# Editing an antibody Fv against an archaeal DUF7352 domain-containing protein

Target sequence: MPQKIWKYPINTQDVNFVLEIPEGAKPLYFEVQRGVPTLWVLVNPKHKFEKRYFRIVGTGDIIEEDNLNYIGTIQLADGDLIFHLFECLRD

Starting Fv, numbered sequentially along each chain: VH: QVQLVESGGGVVQPGGSLRLSCAASGFTFSDYYMHWVRQVPGKGLEWVAIIRGGGSNNYYADSVQGRFTISRDNSKKTLFLRMNSLRAEDTAVYYCAKQIPLSLAFDYWGQGTLVTVSS VL: DIQMTQSPSTLSASVGDRVTITCRASQGIYLYLAWYQQKPGKAPKLLIYKANTLQSGVPSRFSGSGSGTEFTLTITSLQPEDFATYYCQQIKSRFTFGQGTKVEIK

All structures and outcomes here are computed predictions of the interface, not measurements.

## Trial 1: VH Q99D and VL N52D

Q: What happens when VH Q99D in CDR-H3 and VL N52D in CDR-L2 add negative charge to the starting design?

A: The score is essentially unchanged, so the starting Fv remains the working design. VH Gln99 only grazes target Leu81 and Phe83, and neither new aspartate finds a steady partner. Elsewhere, VL Tyr49 gains a hydrogen bond to target Gln13, while VH Tyr32 loses one to the target Val15 backbone.

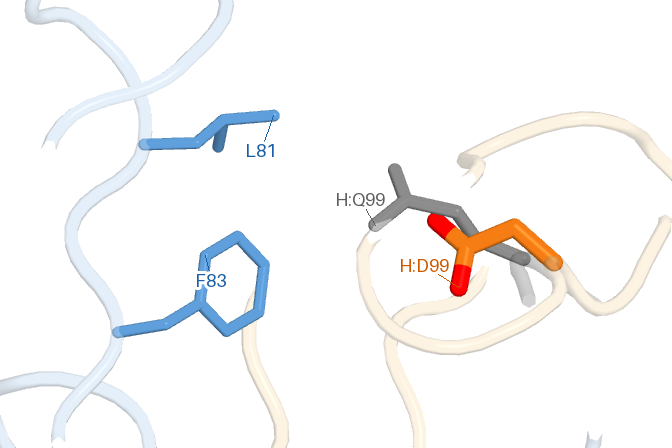
VH Q99D beside target Leu81 and Phe83, with the old side chain gray, the new one orange and target residues blue. The close-ups each come from a single predicted structure, whose polar contacts are dashed; the text follows the consensus of the predictions, so the two can differ.

## Trial 2: VL K50S

Q: How does VL K50S in CDR-L2 compare with the working design?

A: It is predicted to strengthen binding and is carried forward. VL Lys50 both hydrogen-bonds to and rests against target Asn11. Serine keeps the bond, while VL Tyr49 now leans on that asparagine and VL Thr53 bonds to it. A short polar side chain may leave its neighbors room to approach.

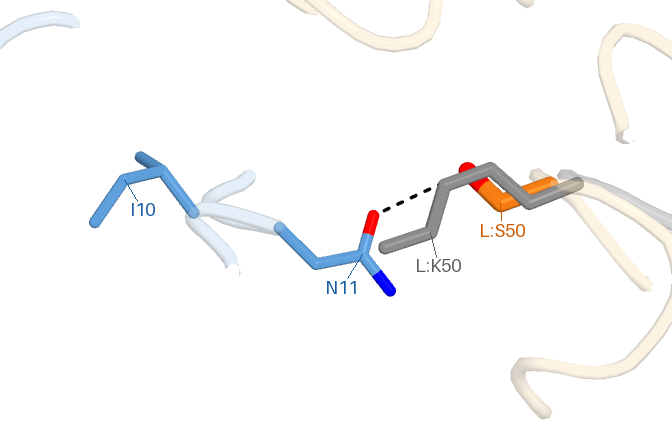
VL K50S near target Ile10 and Asn11.

## Trial 3: VL Y32W

Q: What does the larger ring of VL Y32W do in CDR-L1?

A: Predicted affinity holds steady, and the edit is set aside. VL Tyr32 lies against target Gly35 and Leu76 and hydrogen-bonds to the Gly35 backbone. Tryptophan gives up the bond but also reaches target Pro37, while VH Leu102 loses touch with target Leu76. The gains and losses may cancel.

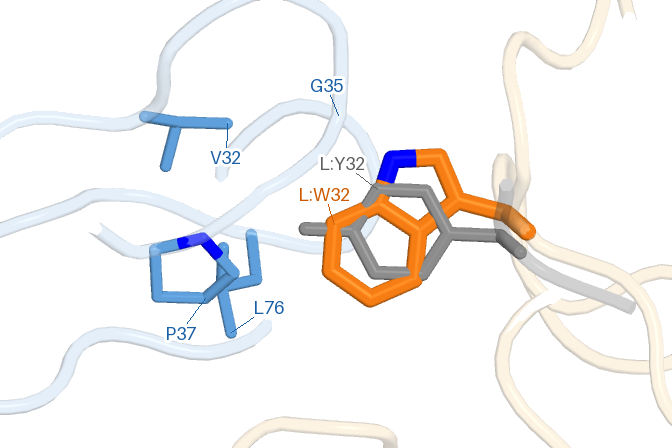
VL Y32W with target Val32, Gly35, Pro37 and Leu76.

## Trial 4: VL Y32F

Q: What follows when VL Y32F removes the same tyrosine's hydroxyl?

A: The calculation shows no real preference, so tyrosine stays. Phenylalanine still covers target Gly35 and Leu76 without the hydrogen bond, suggesting that the bond contributes little. VH Arg52 also loses its bond to the target Thr59 backbone.

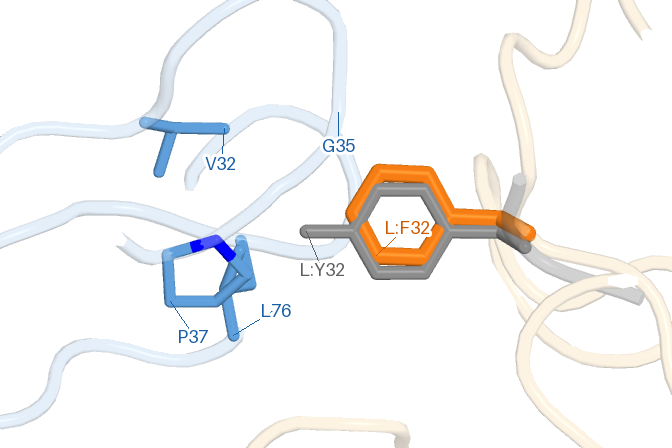
VL Y32F with target Val32, Gly35, Pro37 and Leu76.

## Trial 5: VH D31L

Q: How does VH D31L, swapping charge for a hydrophobic group in CDR-H1, fare?

A: It scores about level and is not kept. VH Asp31 touches target Val15 and forms a salt bridge with target Arg55, whereas leucine retains only the Val15 contact. The bond from VH Arg52 to target Thr59 disappears too. The salt bridge seems dispensable, perhaps because water competes for both charges.

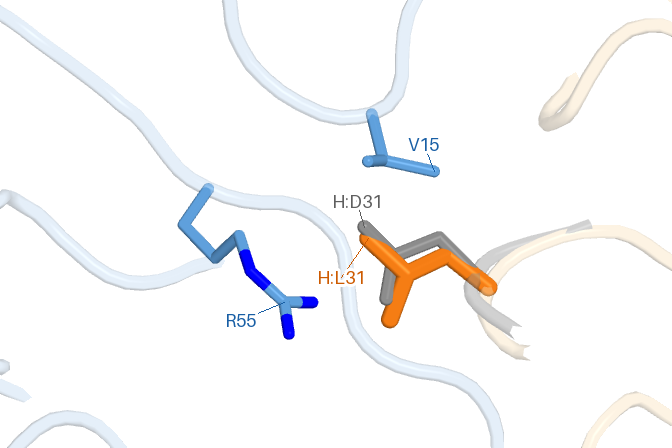
VH D31L near target Val15 and Arg55.

## Trial 6: VH G53A

Q: What does the added methyl group of VH G53A do in CDR-H2?

A: Predicted binding hardly shifts, and the working design is unchanged. VH Gly53 just brushes target Asp61, and alanine settles against it. The methyl fits, but offers a carboxylate little chemically.

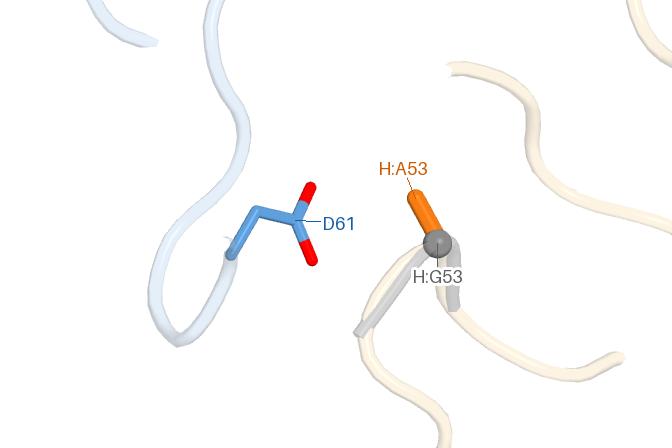
VH G53A beside target Asp61.

## Trial 7: VH G53A and VH D107N

Q: What happens when VH G53A is paired with VH D107N in CDR-H3?

A: Predicted affinity rises, and both edits enter the working design. VH Asp107 scarcely reaches target Gln13, but asparagine hydrogen-bonds to it, as VL Tyr49 now does. VH Ala53 only skims target Asp61. Since G53A alone was neutral, D107N is the likelier contributor, perhaps because an amide can donate as well as accept hydrogen bonds and is cheaper to bury than a charge.

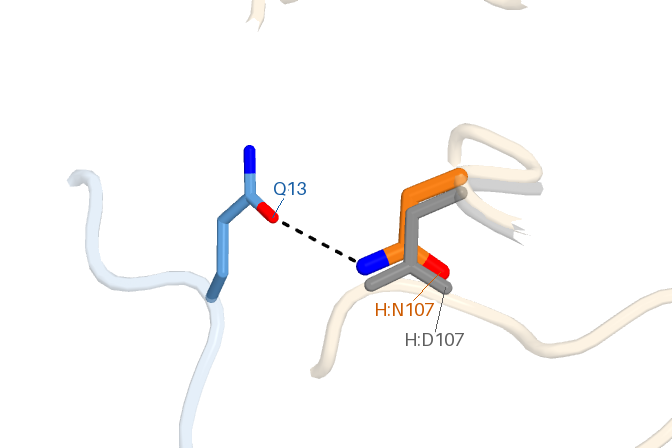
VH D107N beside target Gln13.

## Trial 8: VH D31E and VH L104G

Q: How do VH D31E in CDR-H1 and VH L104G in CDR-H3 fare together?

A: The pair is inferior by the score and is dropped. VH Glu31 preserves the contact with target Val15 and the salt bridge to target Arg55. VH Leu104 covers target Leu76 and Leu81, whereas glycine hardly reaches Leu81, which VH Ile50 also leaves. VH Gln99 and Pro101 pick up contacts with target Leu81 and Phe83, respectively. Lost hydrophobic burial is a plausible cause, though this trial cannot separate the edits.

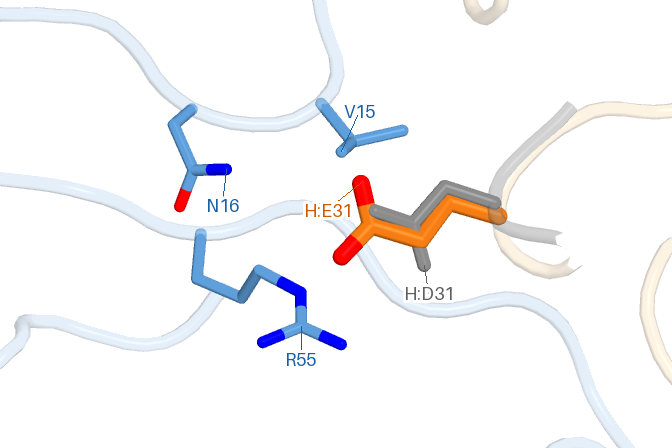
VH D31E near target Val15, Asn16 and Arg55.

## Trial 9: VH Q99N and VH L102F

Q: What is the effect of VH Q99N with VH L102F, both in CDR-H3?

A: Predicted affinity falls sharply, and neither is kept. VH Leu102 sits among target Ile10, Pro37, Ile56, Leu76 and Phe83. Phenylalanine touches these plus target Phe30 and Ile74, while VH Asn99 loses glutamine's faint contacts and VH Tyr32 pulls away from target Asp14. The added contacts do not explain the drop. The rigid ring may crowd the pocket, but neither edit is tested alone.

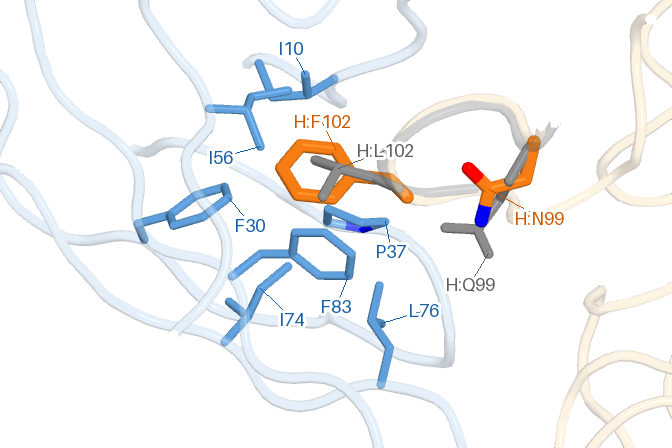
VH L102F and Q99N with target Ile10, Phe30, Pro37, Ile56, Ile74, Leu76 and Phe83.

## Trial 10: VL Y30D

Q: What happens when VL Y30D puts an acid in CDR-L1, near target Arg34?

A: The result is a near tie by the score, so tyrosine remains. Both residues lie against target Arg34 and Gly35, and the aspartate forms no salt bridge. VL Tyr49 stops leaning on target Gln13. Placing opposite charges close together does not guarantee that they pair.

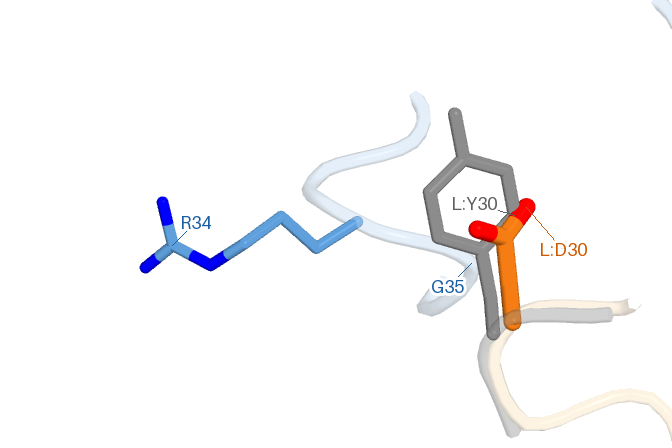
VL Y30D beside target Arg34 and Gly35.

## Trial 11: VH Y33W

Q: How does the calculation treat VH Y33W in CDR-H1?

A: It disfavors the edit, which is discarded. VH Tyr33 rests on target Leu81 and Phe83. Tryptophan keeps those contacts, reaches target Gly58 and hydrogen-bonds to target Asp61. Meanwhile VH Pro101 gains target Ile56 and VH Leu102 loses target Leu76. These contacts give no clear explanation, though the bulkier ring may disturb the seating of CDR-H3.

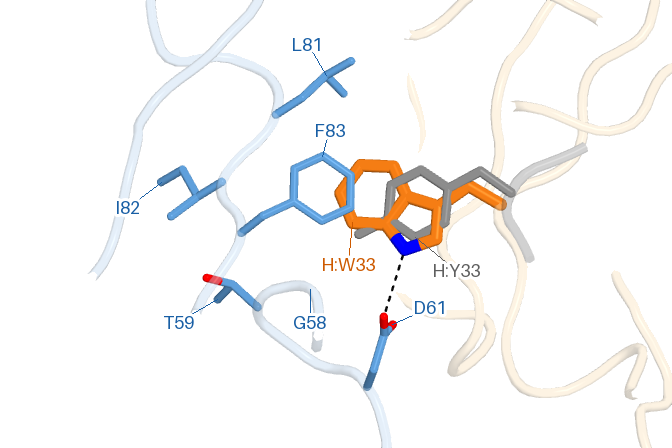
VH Y33W with target Gly58, Thr59, Asp61, Leu81, Ile82 and Phe83.

## Trial 12: VH Y59L and VL S93N

Q: What comes of VH Y59L in CDR-H2 with VL S93N in CDR-L3?

A: Predicted affinity stays about the same, and the working design stands. VH Leu59 still touches target Asp80 but lacks tyrosine's hydrogen bond to its backbone. VL Asn93 keeps serine's bond to target Asp78 and fits more closely against it. Either both edits matter little or they offset each other.

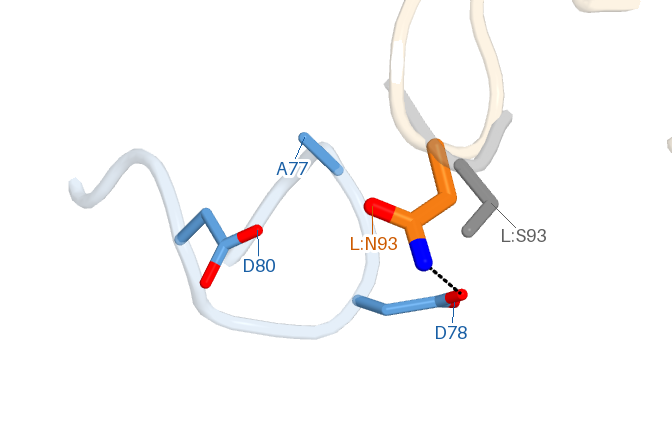
VL S93N near target Ala77, Asp78 and Asp80.

## Trial 13: VL K92R and VL F95N

Q: How do VL K92R and VL F95N, both in CDR-L3, affect the design?

A: The calculation neither favors nor disfavors them, and they are left out. VL Arg92 maintains lysine's salt bridge to target Asp78, though a backbone-to-backbone hydrogen bond with it disappears. VL Phe95 only grazes target Leu81, and asparagine makes no lasting contact. Either positive side chain appears to suit this acidic loop.

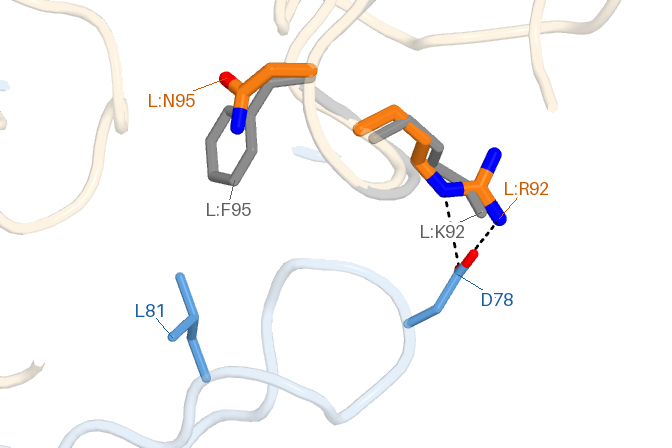
VL K92R and F95N with target Asp78 and Leu81.

## Trial 14: VH P101L and VL S93F

Q: What results from VH P101L in CDR-H3 with VL S93F in CDR-L3?

A: Together they are predicted to weaken binding and are rejected. VH Pro101 lies along target Gln13, Asp14 and Val15. Leucine keeps only Val15 of these and reaches target Ile56 and Phe83, while VH Leu102 loses target Leu76. VL Phe93 touches target Asp78 but cannot supply serine's hydrogen bond. A less constrained CDR-H3, a poorly partnered aspartate or both could be responsible.

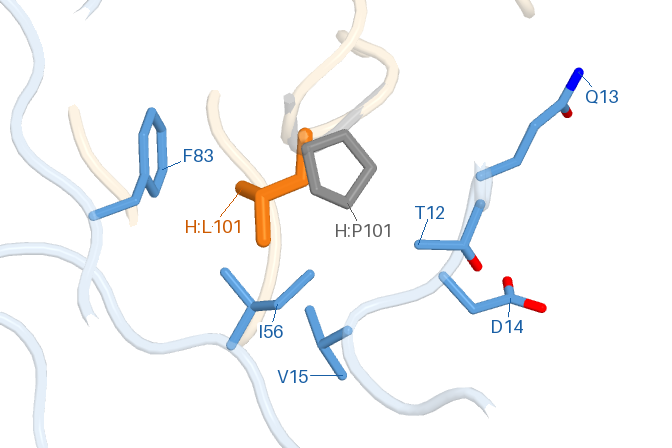
VH P101L with target Thr12, Gln13, Asp14, Val15, Ile56 and Phe83.

## Trial 15: VH D31E

Q: What does VH D31E do on its own?

A: The score barely moves, so aspartate stays. VH Glu31 keeps the contact with target Val15, this time without the salt bridge to target Arg55. This agrees with the tolerance of D31L and points to VH L104G as the likely liability in trial 8.

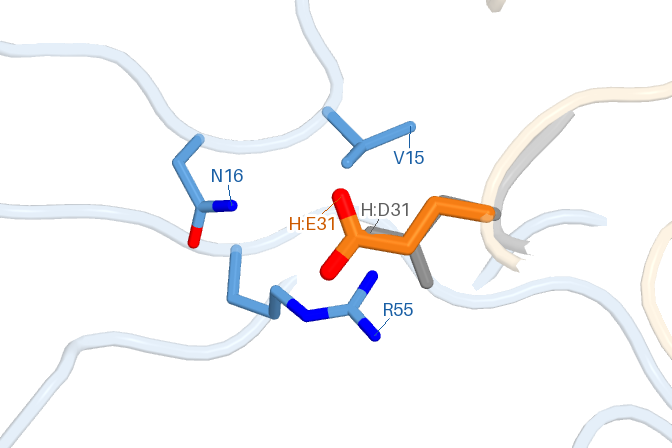
VH D31E near target Val15, Asn16 and Arg55.

## Trial 16: VH L104F and VL Y30F

Q: How does VH L104F in CDR-H3 perform alongside VL Y30F in CDR-L1?

A: Predicted affinity falls, and both are set aside. VH Phe104 adds target Ala77 and Phe83 to leucine's contacts with Leu76 and Leu81, while VL Phe30 stays against target Arg34 and Gly35. However, VL Tyr32 loses target Leu76 and VL Ser93 loses its bond to target Asp78. The larger residue at VH 104 may displace these neighbors, though its effect is not isolated.

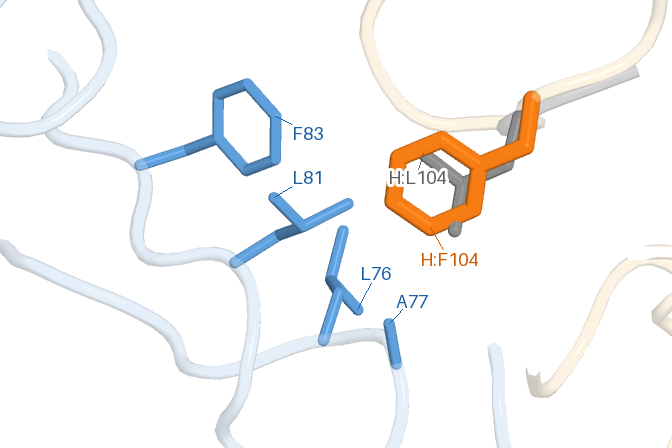
VH L104F with target Leu76, Ala77, Leu81 and Phe83.

## Trial 17: VH N107D and VL Y30D

Q: What happens when VH N107D is combined with VL Y30D?

A: The combination is disfavored by the calculation and goes no further. VH Asp107 loses asparagine's hydrogen bond to target Gln13, and VL Tyr49 lets go of that glutamine too. VL Asp30 makes only glancing contact with target Arg34 and Gly35. Y30D alone was neutral, so this supports the value of the amide at VH 107.

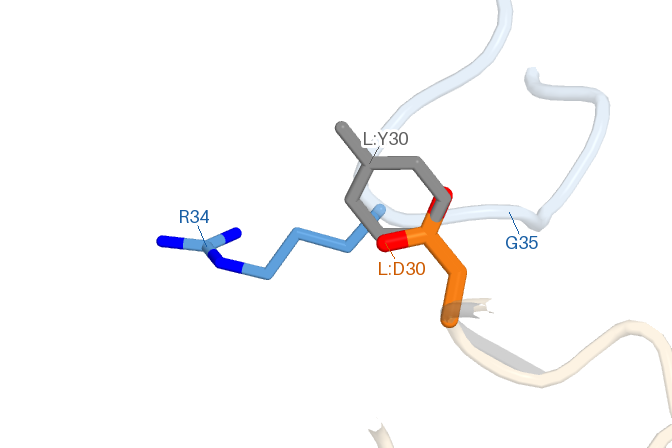
VL Y30D beside target Arg34 and Gly35.

## Trial 18: VH R52S and VL Y32W

Q: How does VH R52S in CDR-H2 fare with VL Y32W?

A: The pair is superior by the score and becomes the working design. VH Arg52 hydrogen-bonds to the target Asp80 backbone here, whereas serine only brushes target Asp61, and VH Asn57 gains a bond to the target Thr59 backbone. VL Trp32 again adds target Pro37 to Gly35 and Leu76. VH Leu102 loses target Leu76, and VL Thr53 loses its bond to target Asn11. Y32W was neutral on an earlier design, so the gain may come from removing the long arginine or from the combination.

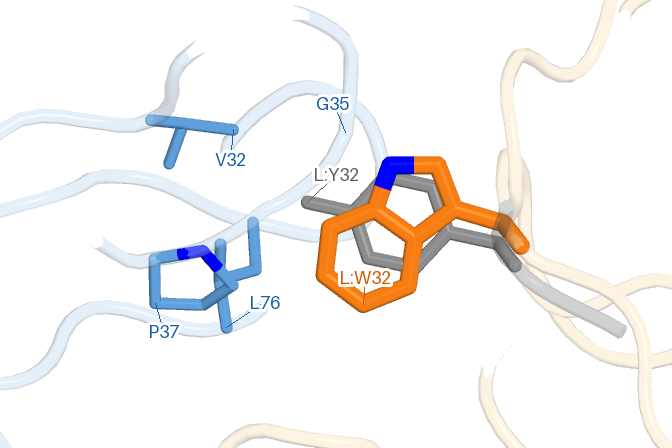
VL Y32W with target Val32, Gly35, Pro37 and Leu76.

## The final design

The best design overall comes from trial 18 and carries VH R52S, G53A and D107N with VL Y32W and K50S. It is far superior to the start by the score, and its interface is predicted with confidence.

Final sequence: VH: QVQLVESGGGVVQPGGSLRLSCAASGFTFSDYYMHWVRQVPGKGLEWVAIISAGGSNNYYADSVQGRFTISRDNSKKTLFLRMNSLRAEDTAVYYCAKQIPLSLAFNYWGQGTLVTVSS VL: DIQMTQSPSTLSASVGDRVTITCRASQGIYLWLAWYQQKPGKAPKLLIYSANTLQSGVPSRFSGSGSGTEFTLTITSLQPEDFATYYCQQIKSRFTFGQGTKVEIK

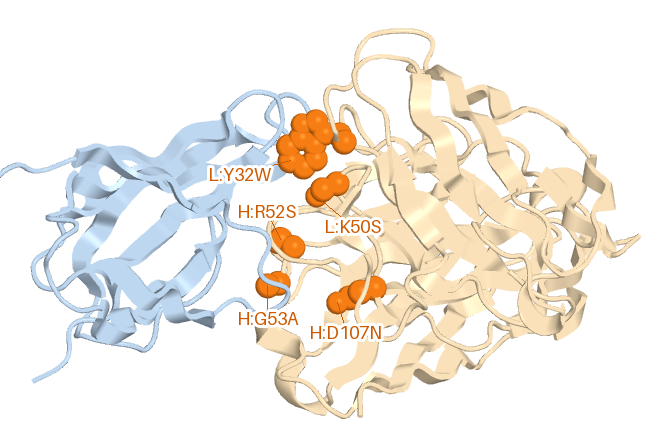
The whole final complex, with the target pale blue, the binder pale orange and side chains that differ from the start as orange spheres.

## What this target wants from a binder

The predictions favor medium-sized aliphatic side chains at the hydrophobic center. VH Leu102 sits among target Ile10, Pro37, Ile56, Ile74 and Phe83, and VH Leu104 covers target Leu76 and Leu81. VH Tyr33 and Ile50 flank this patch, and an aromatic ring at VL 32 lies over target Gly35 and Leu76.

Along the target loop from Asn11 to Val15, the calculation prefers uncharged partners: serine over lysine at VL 50, and asparagine at VH 107, which joins VL Tyr49 and Gln55 in bonding to target Gln13. VH Tyr32, Ile100 and Pro101 also line this loop.

Target Asp78 and Asp80 are met by positive charges at VL 92 and 94 and a small hydrogen-bond donor at VL 93. Serine at VH 52 is favored alongside VL Trp32, while VH 31 and VL 30 tolerate substitution.

The predictions argue against tryptophan at VH 33 and, from paired edits only, against phenylalanine at VH 102 or 104, glycine at VH 104, and leucine at VH 101 combined with phenylalanine at VL 93. On this target, extra contacts from larger side chains are a poor guide to predicted affinity.